Reworking a nanobody against a DUF4253 domain-containing protein

The target, a DUF4253 domain-containing protein, has this sequence: MEWTAAIADLDAAGFPMLCALTPYGDAVFNQRQMPLLLAELDRLPAACGGEWVAQARELCQVVERGSHLYLWFLGD

The starting binder is a 123-residue nanobody: QVQLVETGGGLVQAGGSLRLSCAASGSTFSSYVMGWFRQAPGKEREFVATISRRRGSTYYADSVKGRFTISRDNGKNMVYLQMHSLKPEDTAIYYCAAAENFFSNHPAGFDYWGQGTQVTVSS

Co-folded model of the target and the binder:
Amino acid sequence: MEWTAAIADLDAAGFPMLCALTPYGDAVFNQRQMPLLLAELDRLPAACGGEWVAQARELCQVVERGSHLYLWFLGD
Amino acid sequence: QVQLVETGGGLVQAGGSLRLSCAASGSTFSSYVMGWFRQAPGKEREFVATISRRRGSTYYADSVKGRFTISRDNGKNMVYLQMHSLKPEDTAIYYCAAAENFFSNHPAGFDYWGQGTQVTVSS
């Protein structure tokens, strides 16, 4: 998974939501959590960036604007 | 990376049942969340159901809960949608979809799509 390797060494104080992701299952976020998750994605170091960040940001915006929409991050 | 092919669509009377199949080829099937979406004429593609990778957790649109069941067979690289108590409102092209990194109950959350299979429910 692109995102699992990219976030492995992140500091939890700066990235509480991304650091709470687990390799043992899927994590789910609702539309109220999208502003916070977007802010974490925007703070990622450039070395962690890639297509997955652009995809995640786009989907966060879709979920935030929608109704009864959720975002799931997939573990291993 | 993965190719998806839906089968099993057709014409059925209201109250009837139908089973859709989706065959996956290419990359490792067990690495994908699989889902079904549908699109009626003049409408946007809407979420029907998803099933998680290995654990098989399922999520359904409210409009199909209790009537539709999603399942998967990782040994055969298949995902299924069993539909019961079909209504004319279920008439649509049904699309199989796969997500690799993350997904949503919105179409933007899925990376790979099949060509669709037509389901028509007559009154």
């Amino acid at each position: 998974m692109e995102w699992t390797a990219a976030i492995a060494d992140l500091d939890a104080a700066g990235f509480p939501m991304l650091c709470a992701l687990t390799p043992y299952g899927d994590a789910v976020f609702n539309q109220r959590q999208m502003p916070l998750l977007l802010a974490e994605l925007d703070r990622l170091p450039a070395a962690c960036g890639g297509e997955w960040v652009a995809q995640a940001r786009e989907l966060c915006q879709v979920v935030e604007r929608g109704s009864h929409l959720y975002l799931w991050f997939l573990g291993d | 990376q993965v190719q998806l092919v839906e089968t099993g669509g057709g014409l059925v009377q209201a109250g009837g049942s139908l089973r859709l199949s989706c065959a996956a080829s290419g990359s490792t099937f067990s690495s994908y969340v699989m889902g079904w979406f549908r699109q009626a004429p003049g409408k946007e593609r809407e979420f029907v159901a998803t099933i998680s990778r290995r654990r098989g957790s399922t999520y359904y649109a409210d409009s199909v809960k209790g009537r539709f069941t999603i399942s998967r067979d990782n040994g055969k690289n298949m995902v299924y949608l069993q539909m019961h108590s079909l209504k004319p409102e279920d008439t649509a092209i049904y699309y199989c979809a796969a997500a690799e990194n993350f997904f949503s109950n919105h179409p933007a959350g899925f990376d790979y799509w099949g060509q669709g299979t037509q389901v028509t429910v007559s009154s």

Residues are numbered sequentially along each chain, not by an antibody scheme. All structures and binding outcomes here are computed predictions, not measurements.

The site combines a helix carrying target Trp52, Gln55, Ala56, Leu59 and Val62 with a loop and strand running from His68 to Leu74. The binder's CDR3 loop lies across both: Phe102 nestles between helix and strand, Phe103 rests on target Trp72 and Leu74, and Ser104 and Asn105 hydrogen-bond to target backbone. Each candidate is compared with the template, the best design up to that point.

Q: What happens when binder Asn105, in CDR3, changes to Ser?

A: Predicted binding is weaker. The Asn hydrogen-bonds to the backbone of target His68 and Tyr70 and packs against Leu69. Ser only grazes His68 and Leu69, probably because it is too short to bridge the same backbone groups. The template keeps Asn.

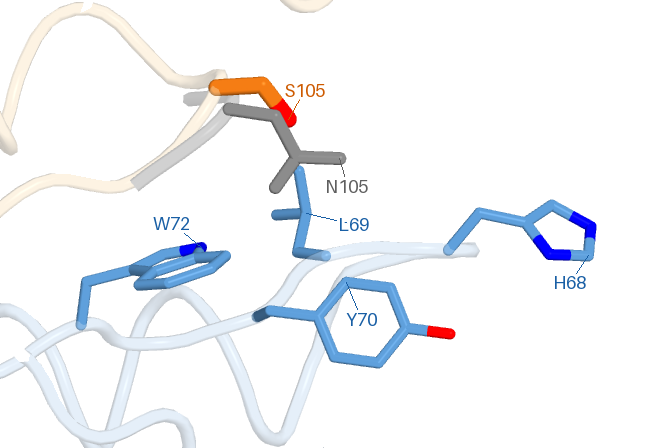
Asn105 to Ser near target His68, Leu69, Tyr70 and Trp72, with the old side chain gray, the new one orange and target residues blue. The close-ups each come from a single predicted structure, whose polar contacts are dashed; the description keeps to bonds found in a majority of the models.

Q: What about Ser31 to Tyr in CDR1, together with Gly109 to Ala in CDR3?

A: The pair is predicted to diminish binding, and neither is kept. Ser31 brushes target Met1, while Tyr finds no lasting partner. Ala109 presses on target Leu59, which Gly hardly reaches, but binder Ser104 loses its own contact with that leucine. The blame cannot be assigned to either replacement alone.

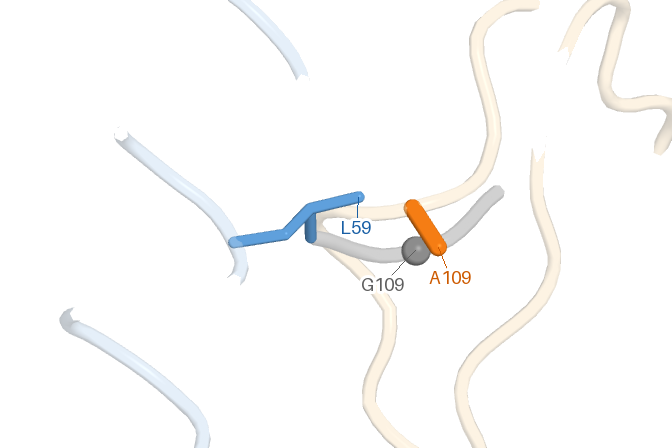
Gly109 to Ala beside target Leu59.

Q: How does Phe103 to Tyr, in CDR3, fare?

A: Predicted affinity increases. Tyr keeps the packing on target Trp72 and Leu74 and the backbone-to-backbone hydrogen bond with Trp72, and it now touches and hydrogen-bonds to target Asp26. A hydroxyl reaching an acid at the edge of a hydrophobic patch plausibly helps, though neighboring contacts shift too. This candidate becomes the template.

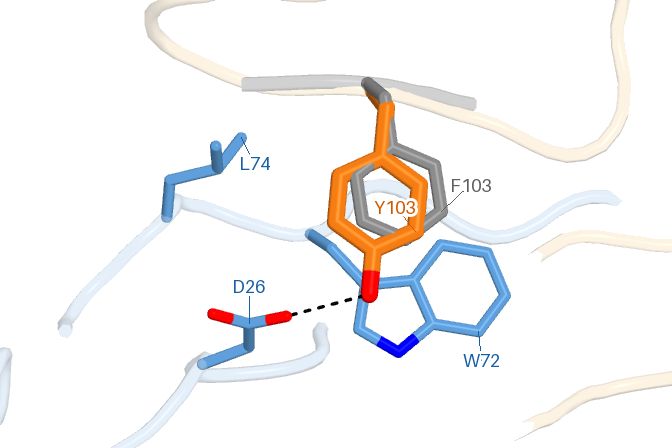
Phe103 to Tyr with target Asp26, Trp72 and Leu74.

Q: And if the new Tyr103 changes to Leu?

A: Predicted affinity is about the same. Leu gives up target Asp26 but holds the backbone bond and the packing on Trp72 and Leu74. Binder Phe47 and Thr50 also settle against Trp72, which may compensate. The Asp26 bond therefore looks dispensable, but with no gain, Tyr stays.

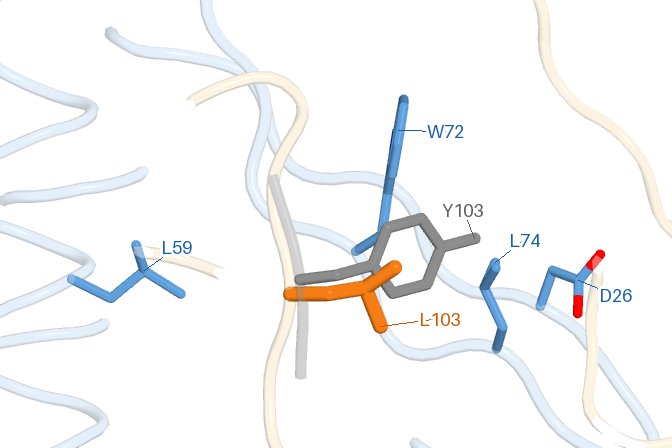
Tyr103 to Leu among target Asp26, Leu59, Trp72 and Leu74.

Q: What does Asn105 to Gly do?

A: It brings a large predicted loss, and the binder cannot be placed reliably on the target. Gly has no side chain to reach target His68, Leu69 or Tyr70, and its flexibility may also loosen CDR3. The template is unchanged.

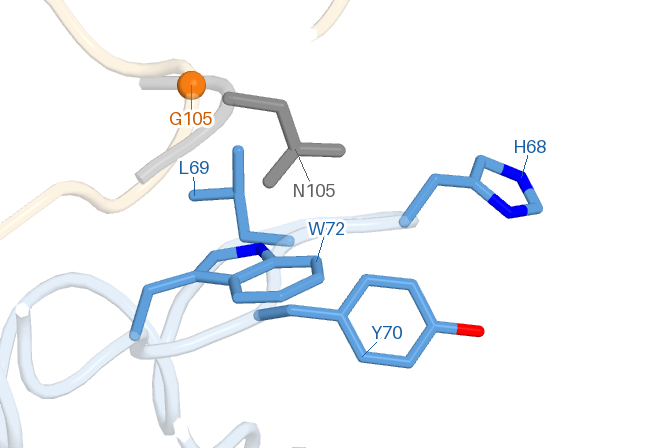
Asn105 to Gly near target His68, Leu69, Tyr70 and Trp72.

Q: What comes of combining Phe102 to Trp and Gly109 to Trp in CDR3?

A: Predicted binding is far weaker, with no trustworthy arrangement of the complex. In the template, Phe102 sits among target Trp52, Gln55, Ala56 and Phe73, and Gly109 skims Leu59. The bulky indole rings may not fit, though either could be responsible. Both are dropped.

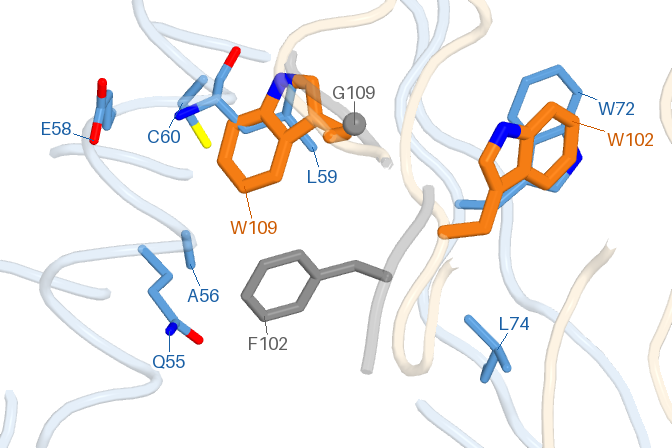
Phe102 to Trp and Gly109 to Trp laid onto the earlier design's pose, with target Gln55, Ala56, Leu59 and Trp72 among the residues drawn.

Q: How does Ser104 to Asn, in CDR3, turn out?

A: Predicted affinity is lower, so Ser remains. Both residues pack on target Leu59 and hydrogen-bond to the backbone of Tyr70, so the local contacts do not explain the result. Nearby, binder Asn101 loses its hydrogen bond to target Glu2, perhaps because the larger side chain nudges the loop.

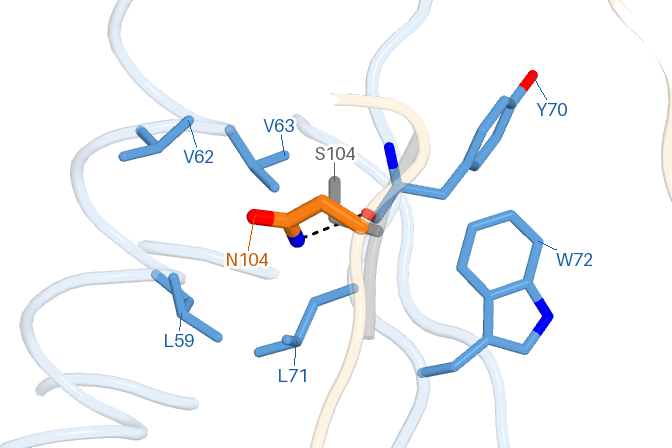
Ser104 to Asn among target Leu59, Val62, Val63, Tyr70, Leu71 and Trp72.

Q: What is the effect of Gly109 to Val?

A: It is predicted to diminish binding sharply. Val packs on target Leu59 more firmly than Gly, yet binder Asn101 loses hydrogen bonds to target Glu2 and Leu74, and binder Tyr103 loses its bond to Asp26. A side chain here may push CDR3 out of position, or the loop may need the backbone angles that Gly allows. Gly stays.

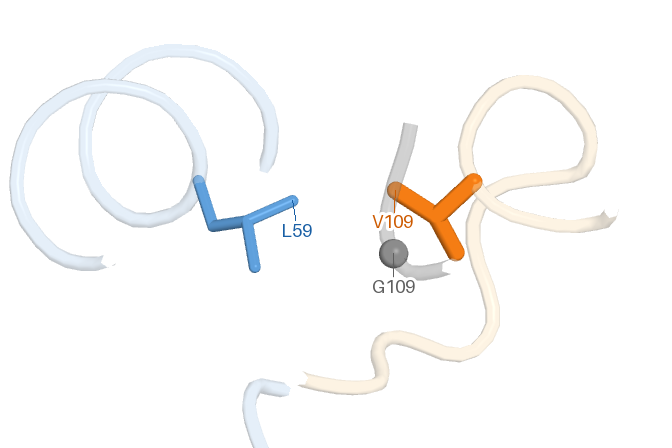
Gly109 to Val beside target Leu59.

Q: What follows from Asn105 to Thr?

A: Predicted affinity decreases steeply, and the candidate is set aside. Thr makes only glancing contact with target Leu69, and the bonds to the His68 and Tyr70 backbone disappear. As with Ser, a short hydroxyl side chain seems a poor stand-in for the amide.

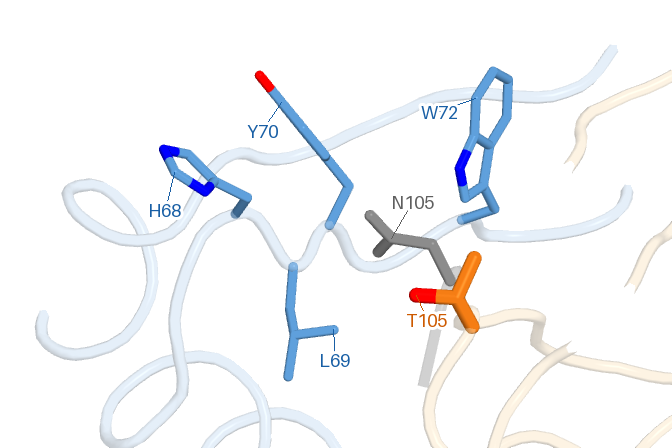
Asn105 to Thr near target His68, Leu69, Tyr70 and Trp72.

Q: Where does Tyr103 to His lead?

A: To much weaker predicted binding, with no dependable pose. Losing the bond to target Asp26 is unlikely to be the whole reason, since Leu does without it. More probably, the polar imidazole is a poor cover for hydrophobic Trp72 and Leu74. The template retains Tyr.

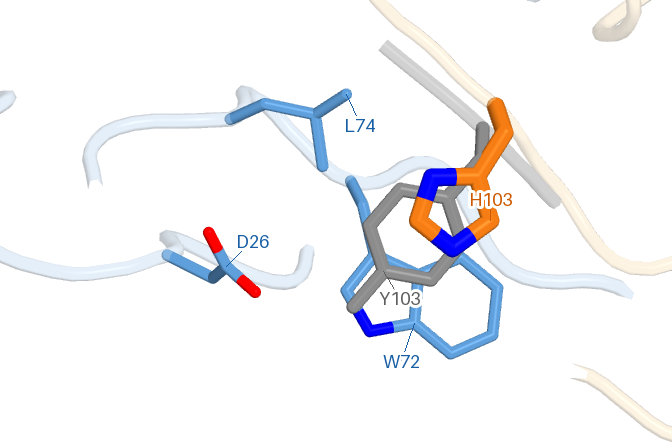
Tyr103 to His with target Asp26, Trp72 and Leu74.

Q: And Tyr103 to Val?

A: Predicted affinity holds roughly steady. Like Leu, Val lets go of target Asp26, preserves the backbone bond to Trp72 and packs on Trp72 and Leu74, while binder Phe47 and Thr50 close in on Trp72. Hydrophobic character appears to matter more here than a ring. The template stands.

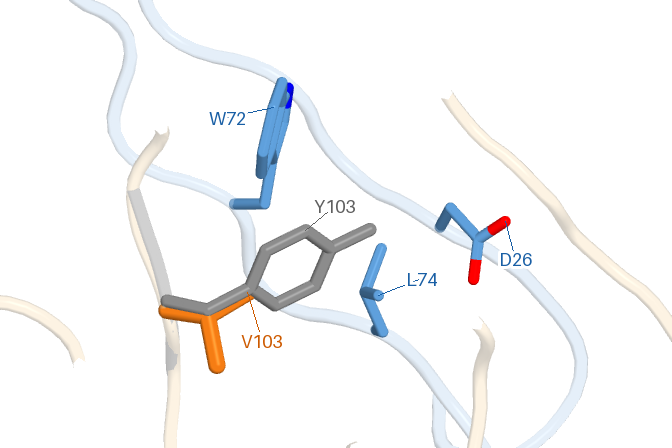
Tyr103 to Val with target Asp26, Trp72 and Leu74.

Q: What happens with Asn105 to Met?

A: The result is a predicted loss. Met is longer than Asn but cannot donate a side-chain hydrogen bond to the backbone of target His68 or Tyr70, and it scarcely meets Leu69. With Ser, Gly and Thr, this suggests the site needs both the reach and the polarity of Asn, which stays.

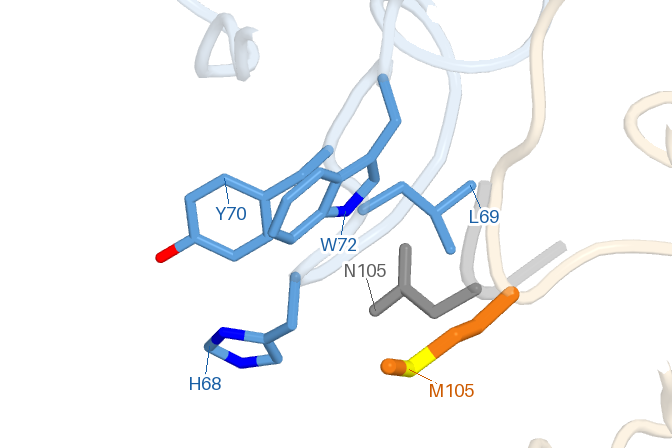
Asn105 to Met near target His68, Leu69, Tyr70 and Trp72.

Q: What does binder Tyr59 to Phe, in CDR2, do?

A: Predicted binding is essentially unchanged. Phe still lies against target Trp72 and adds contact with Tyr70. In this template the ring seems to do the work, with little help from the hydroxyl. The replacement is not carried forward.

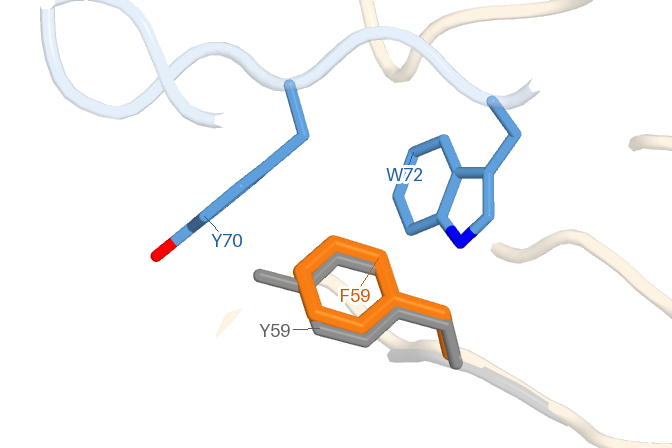
Tyr59 to Phe beside target Tyr70 and Trp72.

Q: How does Phe102 to Tyr fare?

A: Predicted affinity decreases. Tyr gains hydrogen bonds to target Gln55 and to the backbone of Trp52 and Ala56, but it no longer packs on Trp52, and binder Asn101 loses its bond to target Glu2. The lengthened, rigid side chain may fit the pocket less well despite the new bonds. Phe is retained.

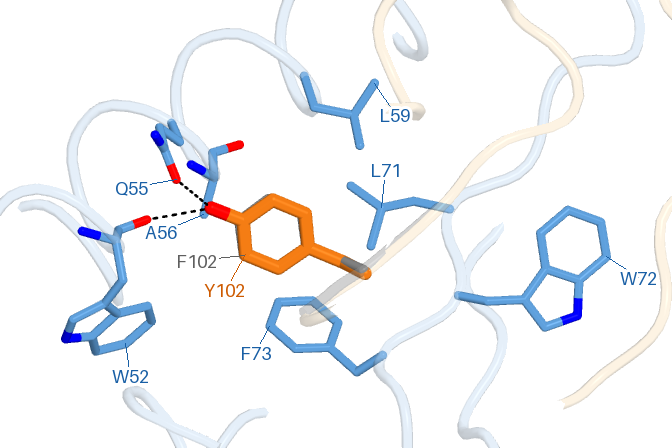
Tyr102 replacing Phe among target Trp52, Gln55, Ala56, Leu59, Leu71, Trp72 and Phe73.

Q: What about Phe102 to Glu?

A: This replacement is predicted to boost binding. Glu keeps the packing on target Trp52, Gln55, Ala56 and Phe73, adds Leu71, and hydrogen-bonds to the Ala56 backbone. Binder Asp111 gains a bond to target Gln55, while binder Tyr103 slips off Leu74.

An acid is a surprising fit for so hydrophobic a pocket. Tyr also bonds to Ala56, so that bond alone is unlikely to explain the gain. The slimmer, flexible Glu may be able to make it without disturbing the packing. This candidate is the new template.

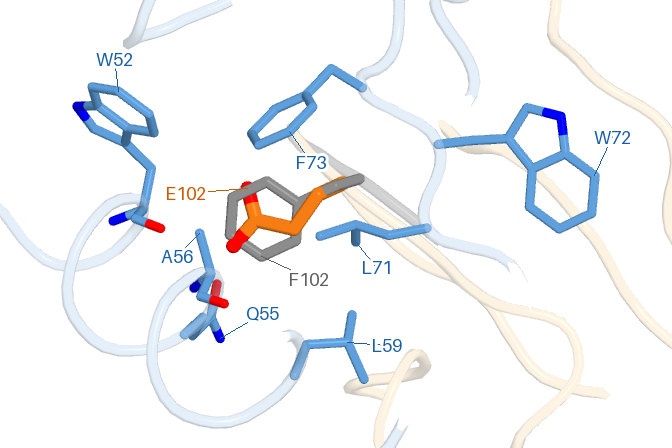
Phe102 to Glu among target Trp52, Gln55, Ala56, Leu59, Leu71, Trp72 and Phe73.

Q: What is the effect of Phe110 to Tyr, in CDR3?

A: Predicted affinity is far lower, and Phe stays. Neither residue has a persistent contact with the target, so the effect is presumably indirect, perhaps through the way CDR3 folds against the nanobody. Binder Arg53 loses its salt bridge to target Asp76, but it also does so with Leu103 and Val103 at no net cost, so the contacts leave the drop unexplained.

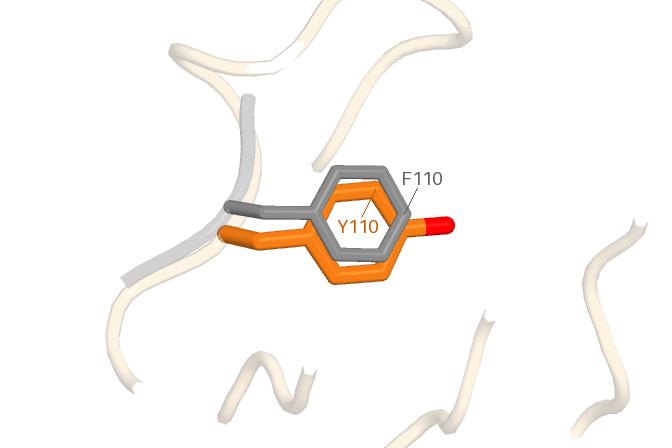
Phe110 to Tyr, with no target residue close enough to be drawn.

Q: What does Ser31 to Gly do?

A: It makes little difference to predicted binding. Both residues only brush target Leu74, as suits a position on the rim of the interface. Binder Arg54 loses a bond to the backbone of target Asp76 without evident cost. The template keeps Ser.

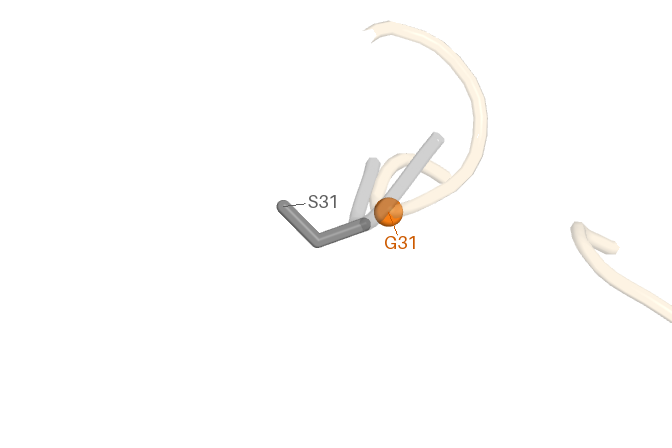
Ser31 to Gly, with no target residue near enough to be shown.

Q: How do Tyr103 to Arg and Gly109 to Lys fare together?

A: Predicted binding is much weaker, and no convincing pose emerges. The pair places long, positive side chains where the template meets hydrophobic target Trp72 and Leu59. Both positions have already looked sensitive, so either or both could be at fault. Neither is kept.

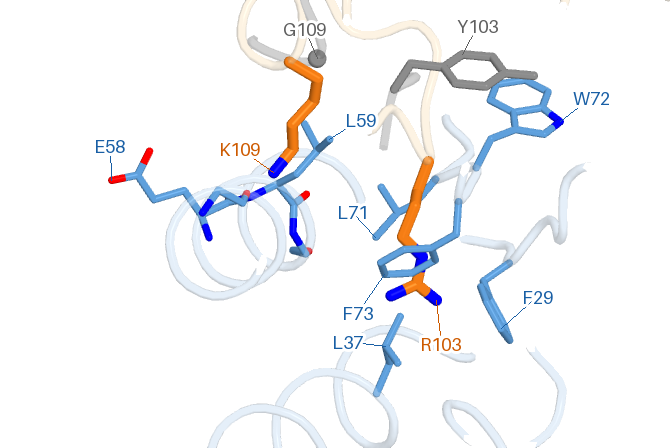
Tyr103 to Arg and Gly109 to Lys laid onto the earlier design's pose, with target Gln55, Leu59, Trp72 and Phe73 among the residues drawn.

Q: What comes of Val33 to Ala in CDR1, together with Tyr103 to Leu?

A: The pair gives a predicted gain and becomes the template. Ala33 largely withdraws from target Leu74, while Leu103 gives up Asp26, packs on both Trp72 and Leu74, and keeps the backbone bond to Trp72. Binder Phe47 and Thr50 come to rest on target Trp72, and binder Ser52 on Leu74.

Smaller side chains may let this face of the nanobody sit closer. Leu103 alone was neutral in an earlier template and Ala33 is never tried alone, so neither can claim the credit.

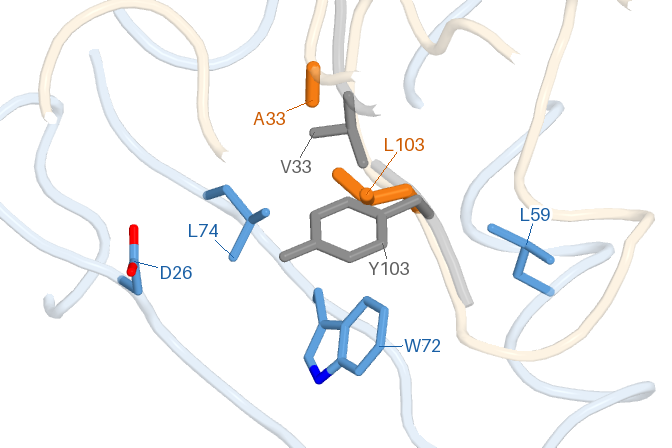
Tyr103 to Leu and Val33 to Ala with target Asp26, Leu59, Trp72 and Leu74.

That candidate is the best overall, carrying Val33 to Ala, Phe102 to Glu and Phe103 to Leu. Its predicted binding is far stronger than that of the starting nanobody, and its interface is modeled with confidence.

Its sequence is: QVQLVETGGGLVQAGGSLRLSCAASGSTFSSYAMGWFRQAPGKEREFVATISRRRGSTYYADSVKGRFTISRDNGKNMVYLQMHSLKPEDTAIYYCAAAENELSNHPAGFDYWGQGTQVTVSS

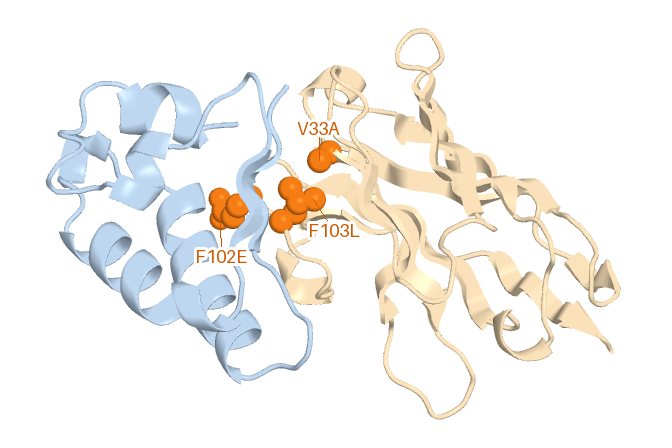
The whole final complex, with the target pale blue, the binder pale orange and the side chains that differ from the start as orange spheres.

So what does this target want? The predictions favor a CDR3 that follows the target's strand closely. Binder position 103 bonds to the backbone of target Trp72 and suits a largely hydrophobic side chain: Tyr, Leu and Val perform similarly, and the best design has Leu alongside Ala33. Position 102 does best with Glu, which packs between helix and strand and bonds to the Ala56 backbone. Ser is preferred to Asn at 104, and Asn at 105 outperforms every alternative tried, with both holding target backbone around Tyr70.

Around that core, the best model covers target Trp72 with binder Phe47, Thr50 and Tyr59, and target Val62 and Leu69 with binder His106. The CDR2 residues Arg54 and Arg55 form salt bridges with target Asp76 and Asp26, respectively, although these arginines are never varied.

The predictions argue against His at 103, Tyr at 102, and disturbing Gly109 or Phe110, even though those two have little or no contact with the target. The paired bulky and paired positive replacements in CDR3 also fare badly. Extra contacts are a poor guide by themselves here, and the favored side chains appear to be those that fit while leaving the loop's hydrogen bonds to the target backbone in place.